Client: This site on a bacterial anti-sigma-factor antagonist mixes greasy leucines with acidic and basic side chains. How can a nanobody cover the hydrocarbon while accommodating the charges?

The target sequence: MECTVTHAGSNVHFTVTGKIDEQGAEELKARFLSLDRSAITDAIFDFSDVPHIGSAGIGKLLLFYKELAVSGGVIRIENVSPALYDLFAVLRLDSIFSISKG

The starting nanobody: EVQLVESGGGLVQPGGSLRLSCAASGGTDATDDVGWFRQAPGKEREFVAAIFADYGYIAYADSVKGRFTISADNSKNTAYLQMNSLKPEDTAVYYCAKFGSSGDFDWGQGTLVTVSS

Modelled complex:
Amino acid sequence: MECTVTHAGSNVHFTVTGKIDEQGAEELKARFLSLDRSAITDAIFDFSDVPHIGSAGIGKLLLFYKELAVSGGVIRIENVSPALYDLFAVLRLDSIFSISKG
Amino acid sequence: EVQLVESGGGLVQPGGSLRLSCAASGGTDATDDVGWFRQAPGKEREFVAAIFADYGYIAYADSVKGRFTISADNSKNTAYLQMNSLKPEDTAVYYCAKFGSSGDFDWGQGTLVTVSS
Repeated sequence: MECTVTHAGSNVHFTVTGKIDEQGAEELKARFLSLDRSAITDAIFDFSDVPHIGSAGIGKLLLFYKELAVSGGVIRIENVSPALYDLFAVLRLDSIFSISKG
Repeated sequence: EVQLVESGGGLVQPGGSLRLSCAASGGTDATDDVGWFRQAPGKEREFVAAIFADYGYIAYADSVKGRFTISADNSKNTAYLQMNSLKPEDTAVYYCAKFGSSGDFDWGQGTLVTVSS
């Protein structure tokens, strides 16, 4: 899994490429924890090149959600494949993340 | 591959209670990321509840909120669904599901719950 992080003010964009398995989830966590989370209003994850996400990846997104919520920040997940969108909807994760299809 | 075995189903009167168990074996990850689904005769399988215990996430279908409680016991590799105030419309085969590392669900065999006087 590869992840490129770019900043636009208080918006932080995570361009993610590849499957978010157990190793990918730890890599994503490391990138997130390297940031000043109190300065983030929007963490935007671009999933256009993410074919799969496992339970560890979802768990890390939940961790990021709790971290950002302390300071009022939100998580957006964009360009999600139809399959991943349905997965998030089944698990009711669209109630806590802003999720859009690609 | 994880194997899931549901238990605790049975016949219960309206207003009664049951506790379903989902024992997990196999796999290399924590087993407390579990969902419960149900399928009534002639209907599609529907979501009931999900837990990601290490992350404090719990979700319920609107039809069961306040009546059902999902929990997990990592020391026993077991998830539970406590069902209170049962109604005839809760009659279904209940399945537990583990969300796997590759994005697929692993399903149990199901346990029948019948709510009838």

Consultant: We can take the mutants in turn, numbering each chain sequentially rather than by an antibody scheme. All structures and binding outcomes here are computed predictions, not measurements.

Client: The binder's Asp32, in CDR1, has no stable contact with the target. Is D32N expected to increase affinity?

Consultant: No change is expected, so the starting sequence remains the working design. Asn32 finds no partner either, which probably makes the lost charge unimportant.

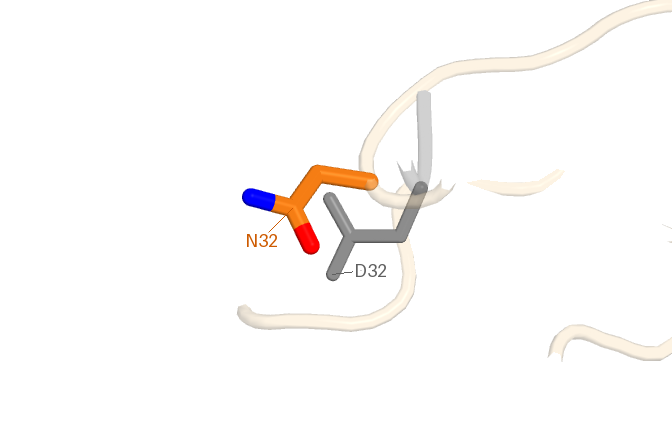
D32N, with no target residue close enough to draw; close-ups show old side chains in gray, new ones in orange and target residues in blue. Only one of the repeated predictions is pictured each time, with dashes for its possible hydrogen bonds; the description keeps to bonds found in a majority of the models.

Client: The binder's Asp29 lies near the target's similarly charged Glu22, and Ala59 in CDR2 touches the target's Arg92. Is D29A/A59W a poorer binder?

Consultant: No, it is predicted to be equivalent, and is not kept. Ala29 contacts nothing, while Trp59 reaches the target's Leu62, Leu93 and Ile96 and hydrogen-bonds to the Leu91 backbone. The binder's Tyr57 loses its own bond to that backbone, so gains and losses may cancel.

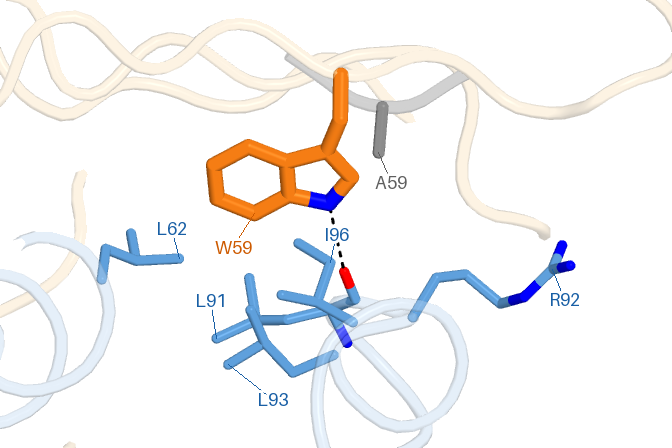
A59W with target residues Leu62, Leu91, Arg92, Leu93 and Ile96.

Client: In CDR3, Gly100 makes a backbone-to-backbone hydrogen bond with the target's Ser55, and Ser101 grazes Asp21, Gly54 and Ser55. Would binding be better or worse after G100N/S101D?

Consultant: Better, by prediction, and this becomes the working design. Asn100 keeps the backbone bond. Asp101 rests against the target's Asp21 and Glu22 and hydrogen-bonds to the backbones of Glu22 and Ala56. Those bonds may outweigh repulsion between the acids, though neither substitution is tested alone.

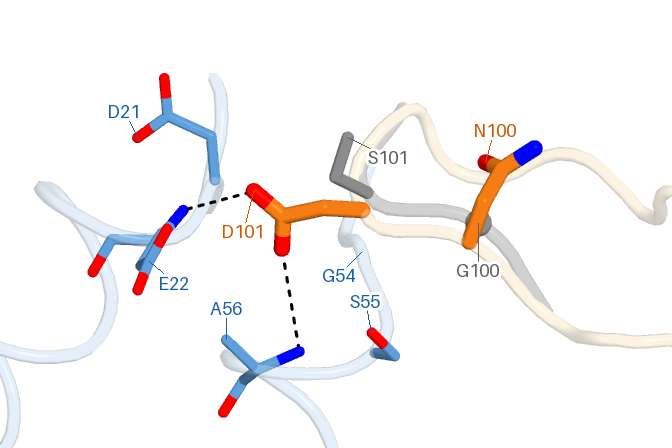
G100N/S101D with target residues Asp21, Glu22, Gly54, Ser55 and Ala56.

Client: The neighboring Phe99 lies against the target's Gly54, Ser55, Ile58 and Leu87. Could F99L give a tighter hold?

Consultant: Yes, a much tighter hold is predicted, and the substitution is carried forward. Leu99 still touches Ser55 and Leu87 and adds a backbone hydrogen bond to Ser55. Perhaps a smaller hydrophobic side chain lets the loop settle into better bonding geometry.

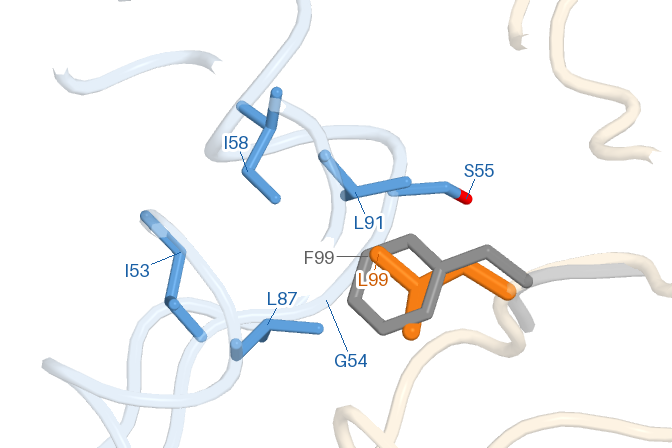
F99L with target residues Gly54, Ser55, Ile58, Leu87 and Leu91.

Client: In CDR1, Asp32 still has no partner, while Asp33 now hydrogen-bonds to the target's Ser55. Is D32N/D33G going to bind worse?

Consultant: No, it is modelled as better, and both substitutions join the working design. Asn32 and Gly33 only brush Ser55, but the binder's Phe52 now lies against it. Removing the Asp33 side chain may make room or spare the cost of burying a charge. D32N made no predicted difference earlier, but in another background, so the credit stays with the pair.

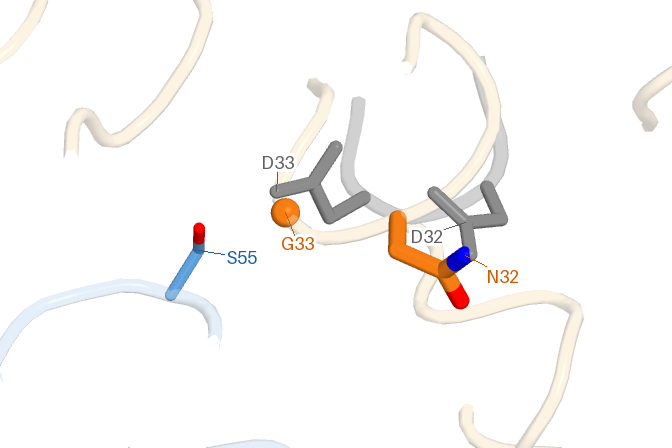
D32N/D33G with the target's Ser55.

Client: Ala50 in CDR2 grazes the target's Leu91, and Asp101 sits against Asp21 and Glu22, bonded to the Glu22 backbone. How does A50Y/D101K look for binding?

Consultant: Poor; predicted binding deteriorates, and the pair is dropped. Tyr50 contacts Leu91 and Lys101 forms a salt bridge with Glu22, but the bond to that backbone disappears. An exposed salt bridge may be poor compensation, or the tyrosine may crowd the interface.

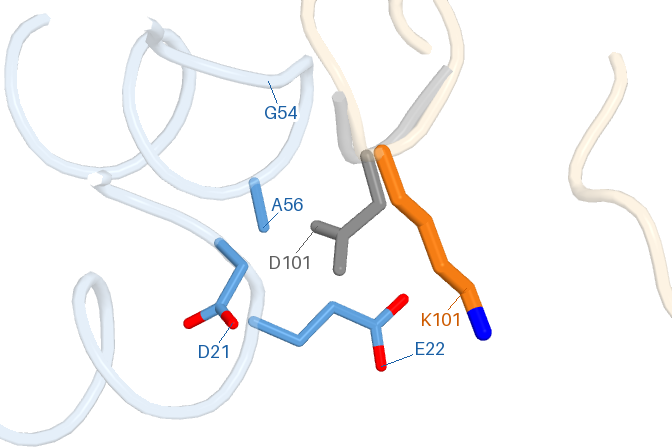
D101K with target residues Asp21, Glu22, Gly54 and Ala56.

Client: Phe52 in CDR2 covers the target's Ser55, Ile58 and Leu62, and Ala59 touches Arg92. Is F52Q/A59Q expected to increase affinity?

Consultant: No; a large decrease is expected, so it is set aside. Gln59 keeps Arg92 and adds a hydrogen bond to the target's Ser95, but Gln52 retains only Leu62. A polar chain probably covers this hydrophobic surface poorly, although the two effects are not separated.

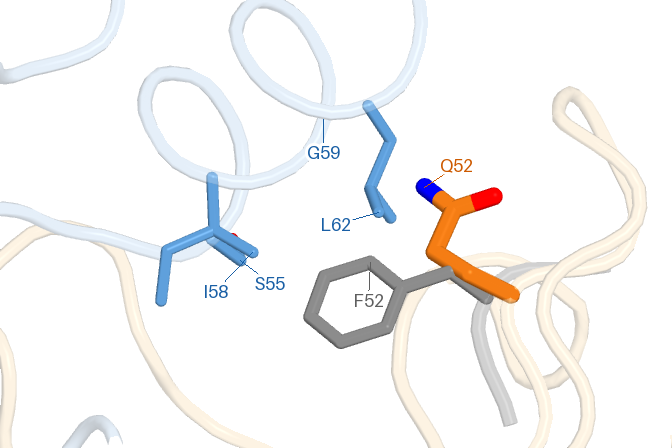
F52Q with target residues Ser55, Ile58, Gly59 and Leu62.

Client: Starting again from Phe52 on those three residues, is F52R a poorer binder than the working design?

Consultant: Yes, far poorer in the prediction, and it is discarded. The nanobody adopts a different pose, with Arg52 against the target's Val90 and Arg92, hydrogen-bonded to the Ala89 backbone and salt-bridged to Asp94. This single substitution suggests that the original patch cannot accommodate a charge in place of the ring.

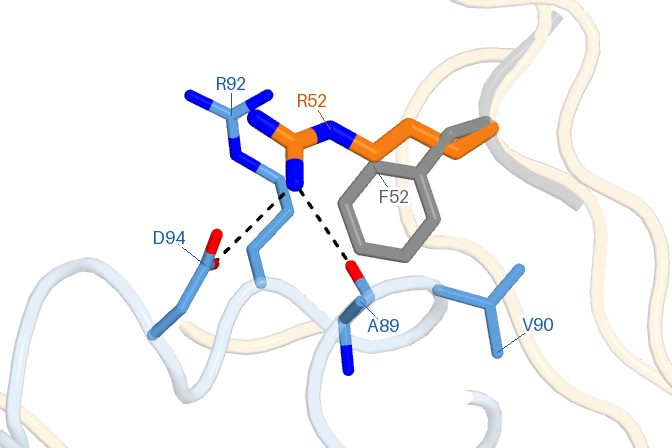
F52R with target residues Ala89, Val90, Arg92 and Asp94, the old binder laid onto the new pose.

Client: Tyr55 in CDR2 lies along the target's Gly59, Leu62 and Leu63. Would binding be better or worse after Y55F?

Consultant: Neither, it is predicted to be similar, so the tyrosine stays. Phe55 touches the same three residues, implying that the hydroxyl adds little.

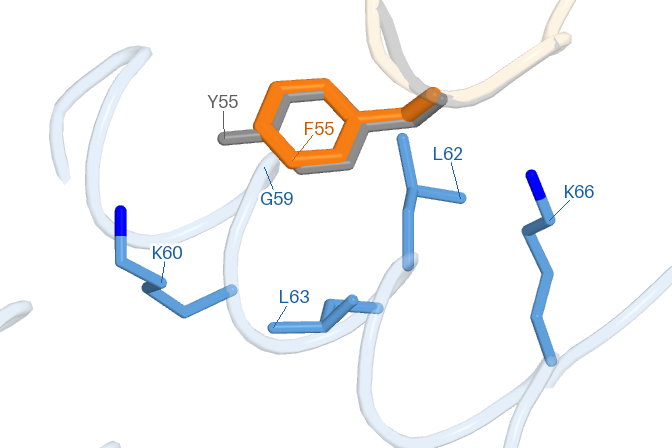
Y55F with target residues Gly59, Lys60, Leu62, Leu63 and Lys66.

Client: The binder's Ala59 touches the target's Arg92, and Asp101 bonds to the Glu22 backbone. Could A59H/D101N give a tighter hold?

Consultant: No, a looser hold is predicted, and the working design stands. His59 still touches Arg92, while Asn101 leaves Glu22 and bonds to the target's Ser55 and the Ala56 backbone. The binder's Tyr57 also loses a bond to the Leu93 backbone. Either lost bond could matter, and removing the charge repulsion is apparently not enough.

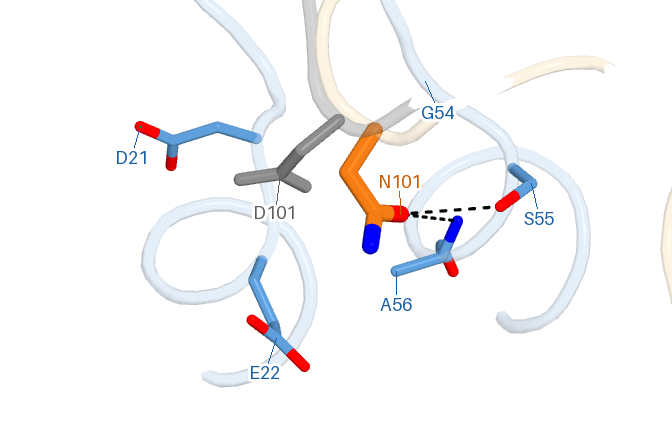
D101N with target residues Asp21, Glu22, Gly54, Ser55 and Ala56.

Client: Ser102 in CDR3 just reaches the target's His52. Is S102Y going to bind worse?

Consultant: No, about equally by prediction, and it is not adopted. Tyr102 also only skims His52, so the ring seems to find little to cover.

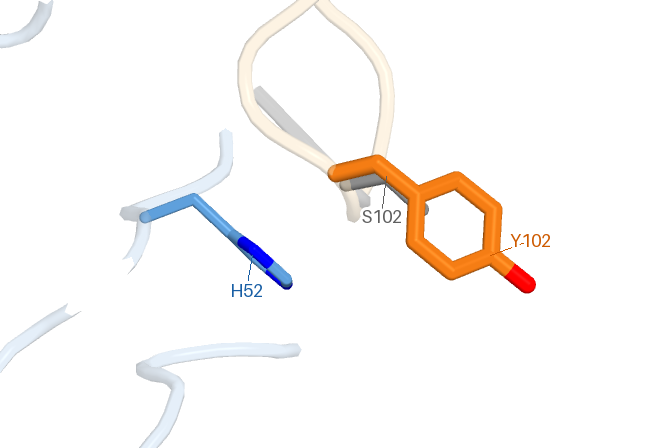
S102Y with the target's His52.

Client: Asp104, also in CDR3, has no lasting contact with the target. How does D104E look?

Consultant: Unremarkable, with predicted binding unchanged, so the aspartate stays. Glu104 carries the same charge and, despite its extra length, finds no partner.

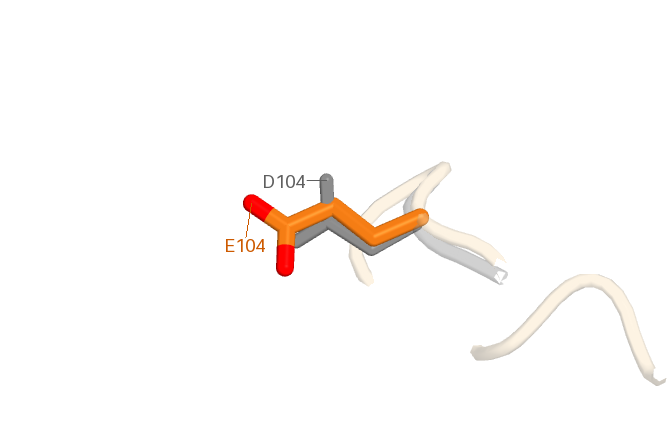
D104E, with no target residue close enough to draw.

Client: In the working design, neither Asp29 nor Ala30 of CDR1 steadily touches the target. Is D29A/A30S expected to increase affinity?

Consultant: No change is expected, and the pair is left out. Ala29 and Ser30 also stay clear, suggesting that this stretch lies outside the interface.

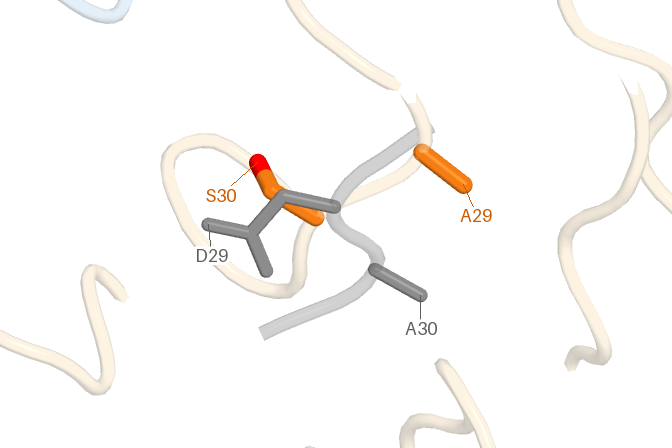
D29A/A30S, with no target residue close enough to draw.

Client: The binder's Phe52 covers the target's Ser55, Ile58 and Leu62, and Asp101 meets Asp21 and Glu22. Is F52N/D101F a poorer binder?

Consultant: Yes, it is computed to be far poorer and is not kept. The pose shifts, and Asn52 retains only Leu62. Phe101 touches the target's Glu22 and Ala56, but its ring cannot replace the hydrogen bond. Both hydrophobic cover and polar anchoring probably suffer.

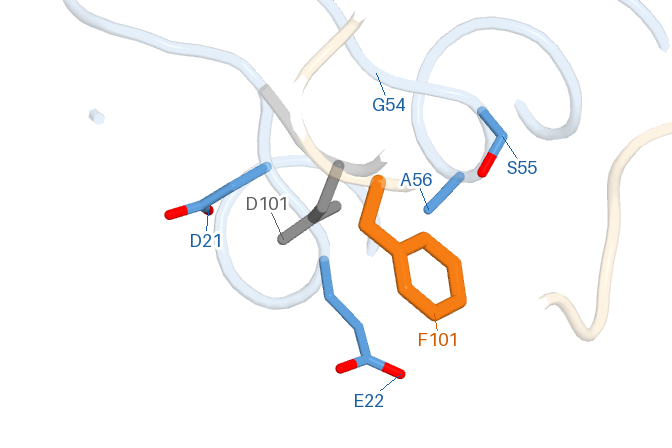
D101F with target residues Asp21, Glu22, Gly54, Ser55 and Ala56.

Client: Lys98 in CDR3 brushes the target's Ser55, and Asp101 has its bond to the Glu22 backbone. Would binding be better or worse after K98S/D101Y?

Consultant: Much worse, apparently, in the model, so both are dropped. Ser98 loses contact, and Tyr101 only grazes the target's Glu22, Ile53 and Gly54. The binder's Leu99 also loses its backbone bond to Ser55, so either substitution may have unseated the loop.

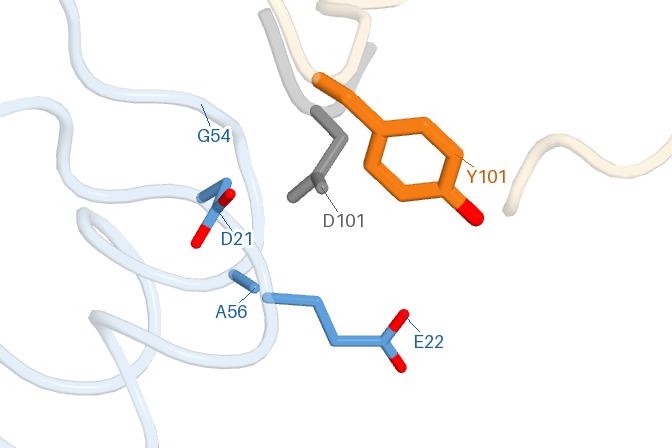
D101Y with target residues Asp21, Glu22, Gly54 and Ala56.

Client: In CDR2, Phe52 covers the target's Ser55, Ile58 and Leu62, and Tyr55 covers Gly59, Leu62 and Leu63. Could F52V/Y55S give a tighter hold?

Consultant: No, a far looser hold is predicted, leaving the working design unchanged. Val52 reaches only Leu62. Ser55 of the binder keeps both leucines and gains a backbone bond to the target's Lys66, but loses Gly59. Removing two rings at once probably leaves too much of this helix uncovered.

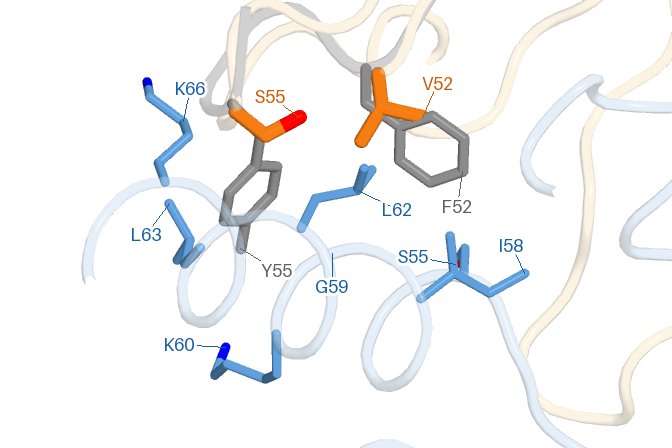
F52V/Y55S with target residues Ser55, Ile58, Gly59, Leu62, Leu63 and Lys66.

Client: Which design comes out best overall?

Consultant: The one carrying D32N/D33G/F99L/G100N/S101D. It is predicted to bind far better than the starting nanobody, and its interface is modelled with confidence.

Its sequence: EVQLVESGGGLVQPGGSLRLSCAASGGTDATNGVGWFRQAPGKEREFVAAIFADYGYIAYADSVKGRFTISADNSKNTAYLQMNSLKPEDTAVYYCAKLNDSGDFDWGQGTLVTVSS

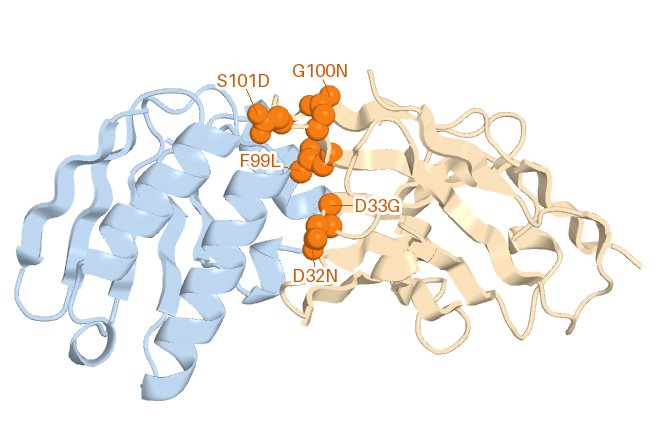
The final complex, with the target pale blue, the binder pale orange and side chains that differ from the start as orange spheres.

Client: So what does this target want from a binder?

Consultant: The predictions favor aromatic cover from CDR2: Phe52 over the target's Ile58 and Leu62, and either tyrosine or phenylalanine at binder position 55 over Gly59, Leu62 and Leu63. The binder's Tyr57, never substituted, touches Leu62, Leu93 and Ile96 and bonds to the target backbone from Leu91 to Leu93. Framework Phe37 and Phe47 meet the target's Val90, and CDR3's Phe105 meets Leu87.

In CDR3, they favor leucine over phenylalanine at 99, backbone bonds from 99 and 100 to the target's Ser55, and aspartate at 101 bonding to the Glu22 backbone despite the nearby acids. In CDR1, they favor Asn32 with Gly33. Substitutions at binder positions 29, 30, 102 and 104 offer little predicted gain. They argue against a small, polar or charged residue at 52, and against replacing Asp101 merely to match charges or add bulk, though every such replacement came paired with another substitution.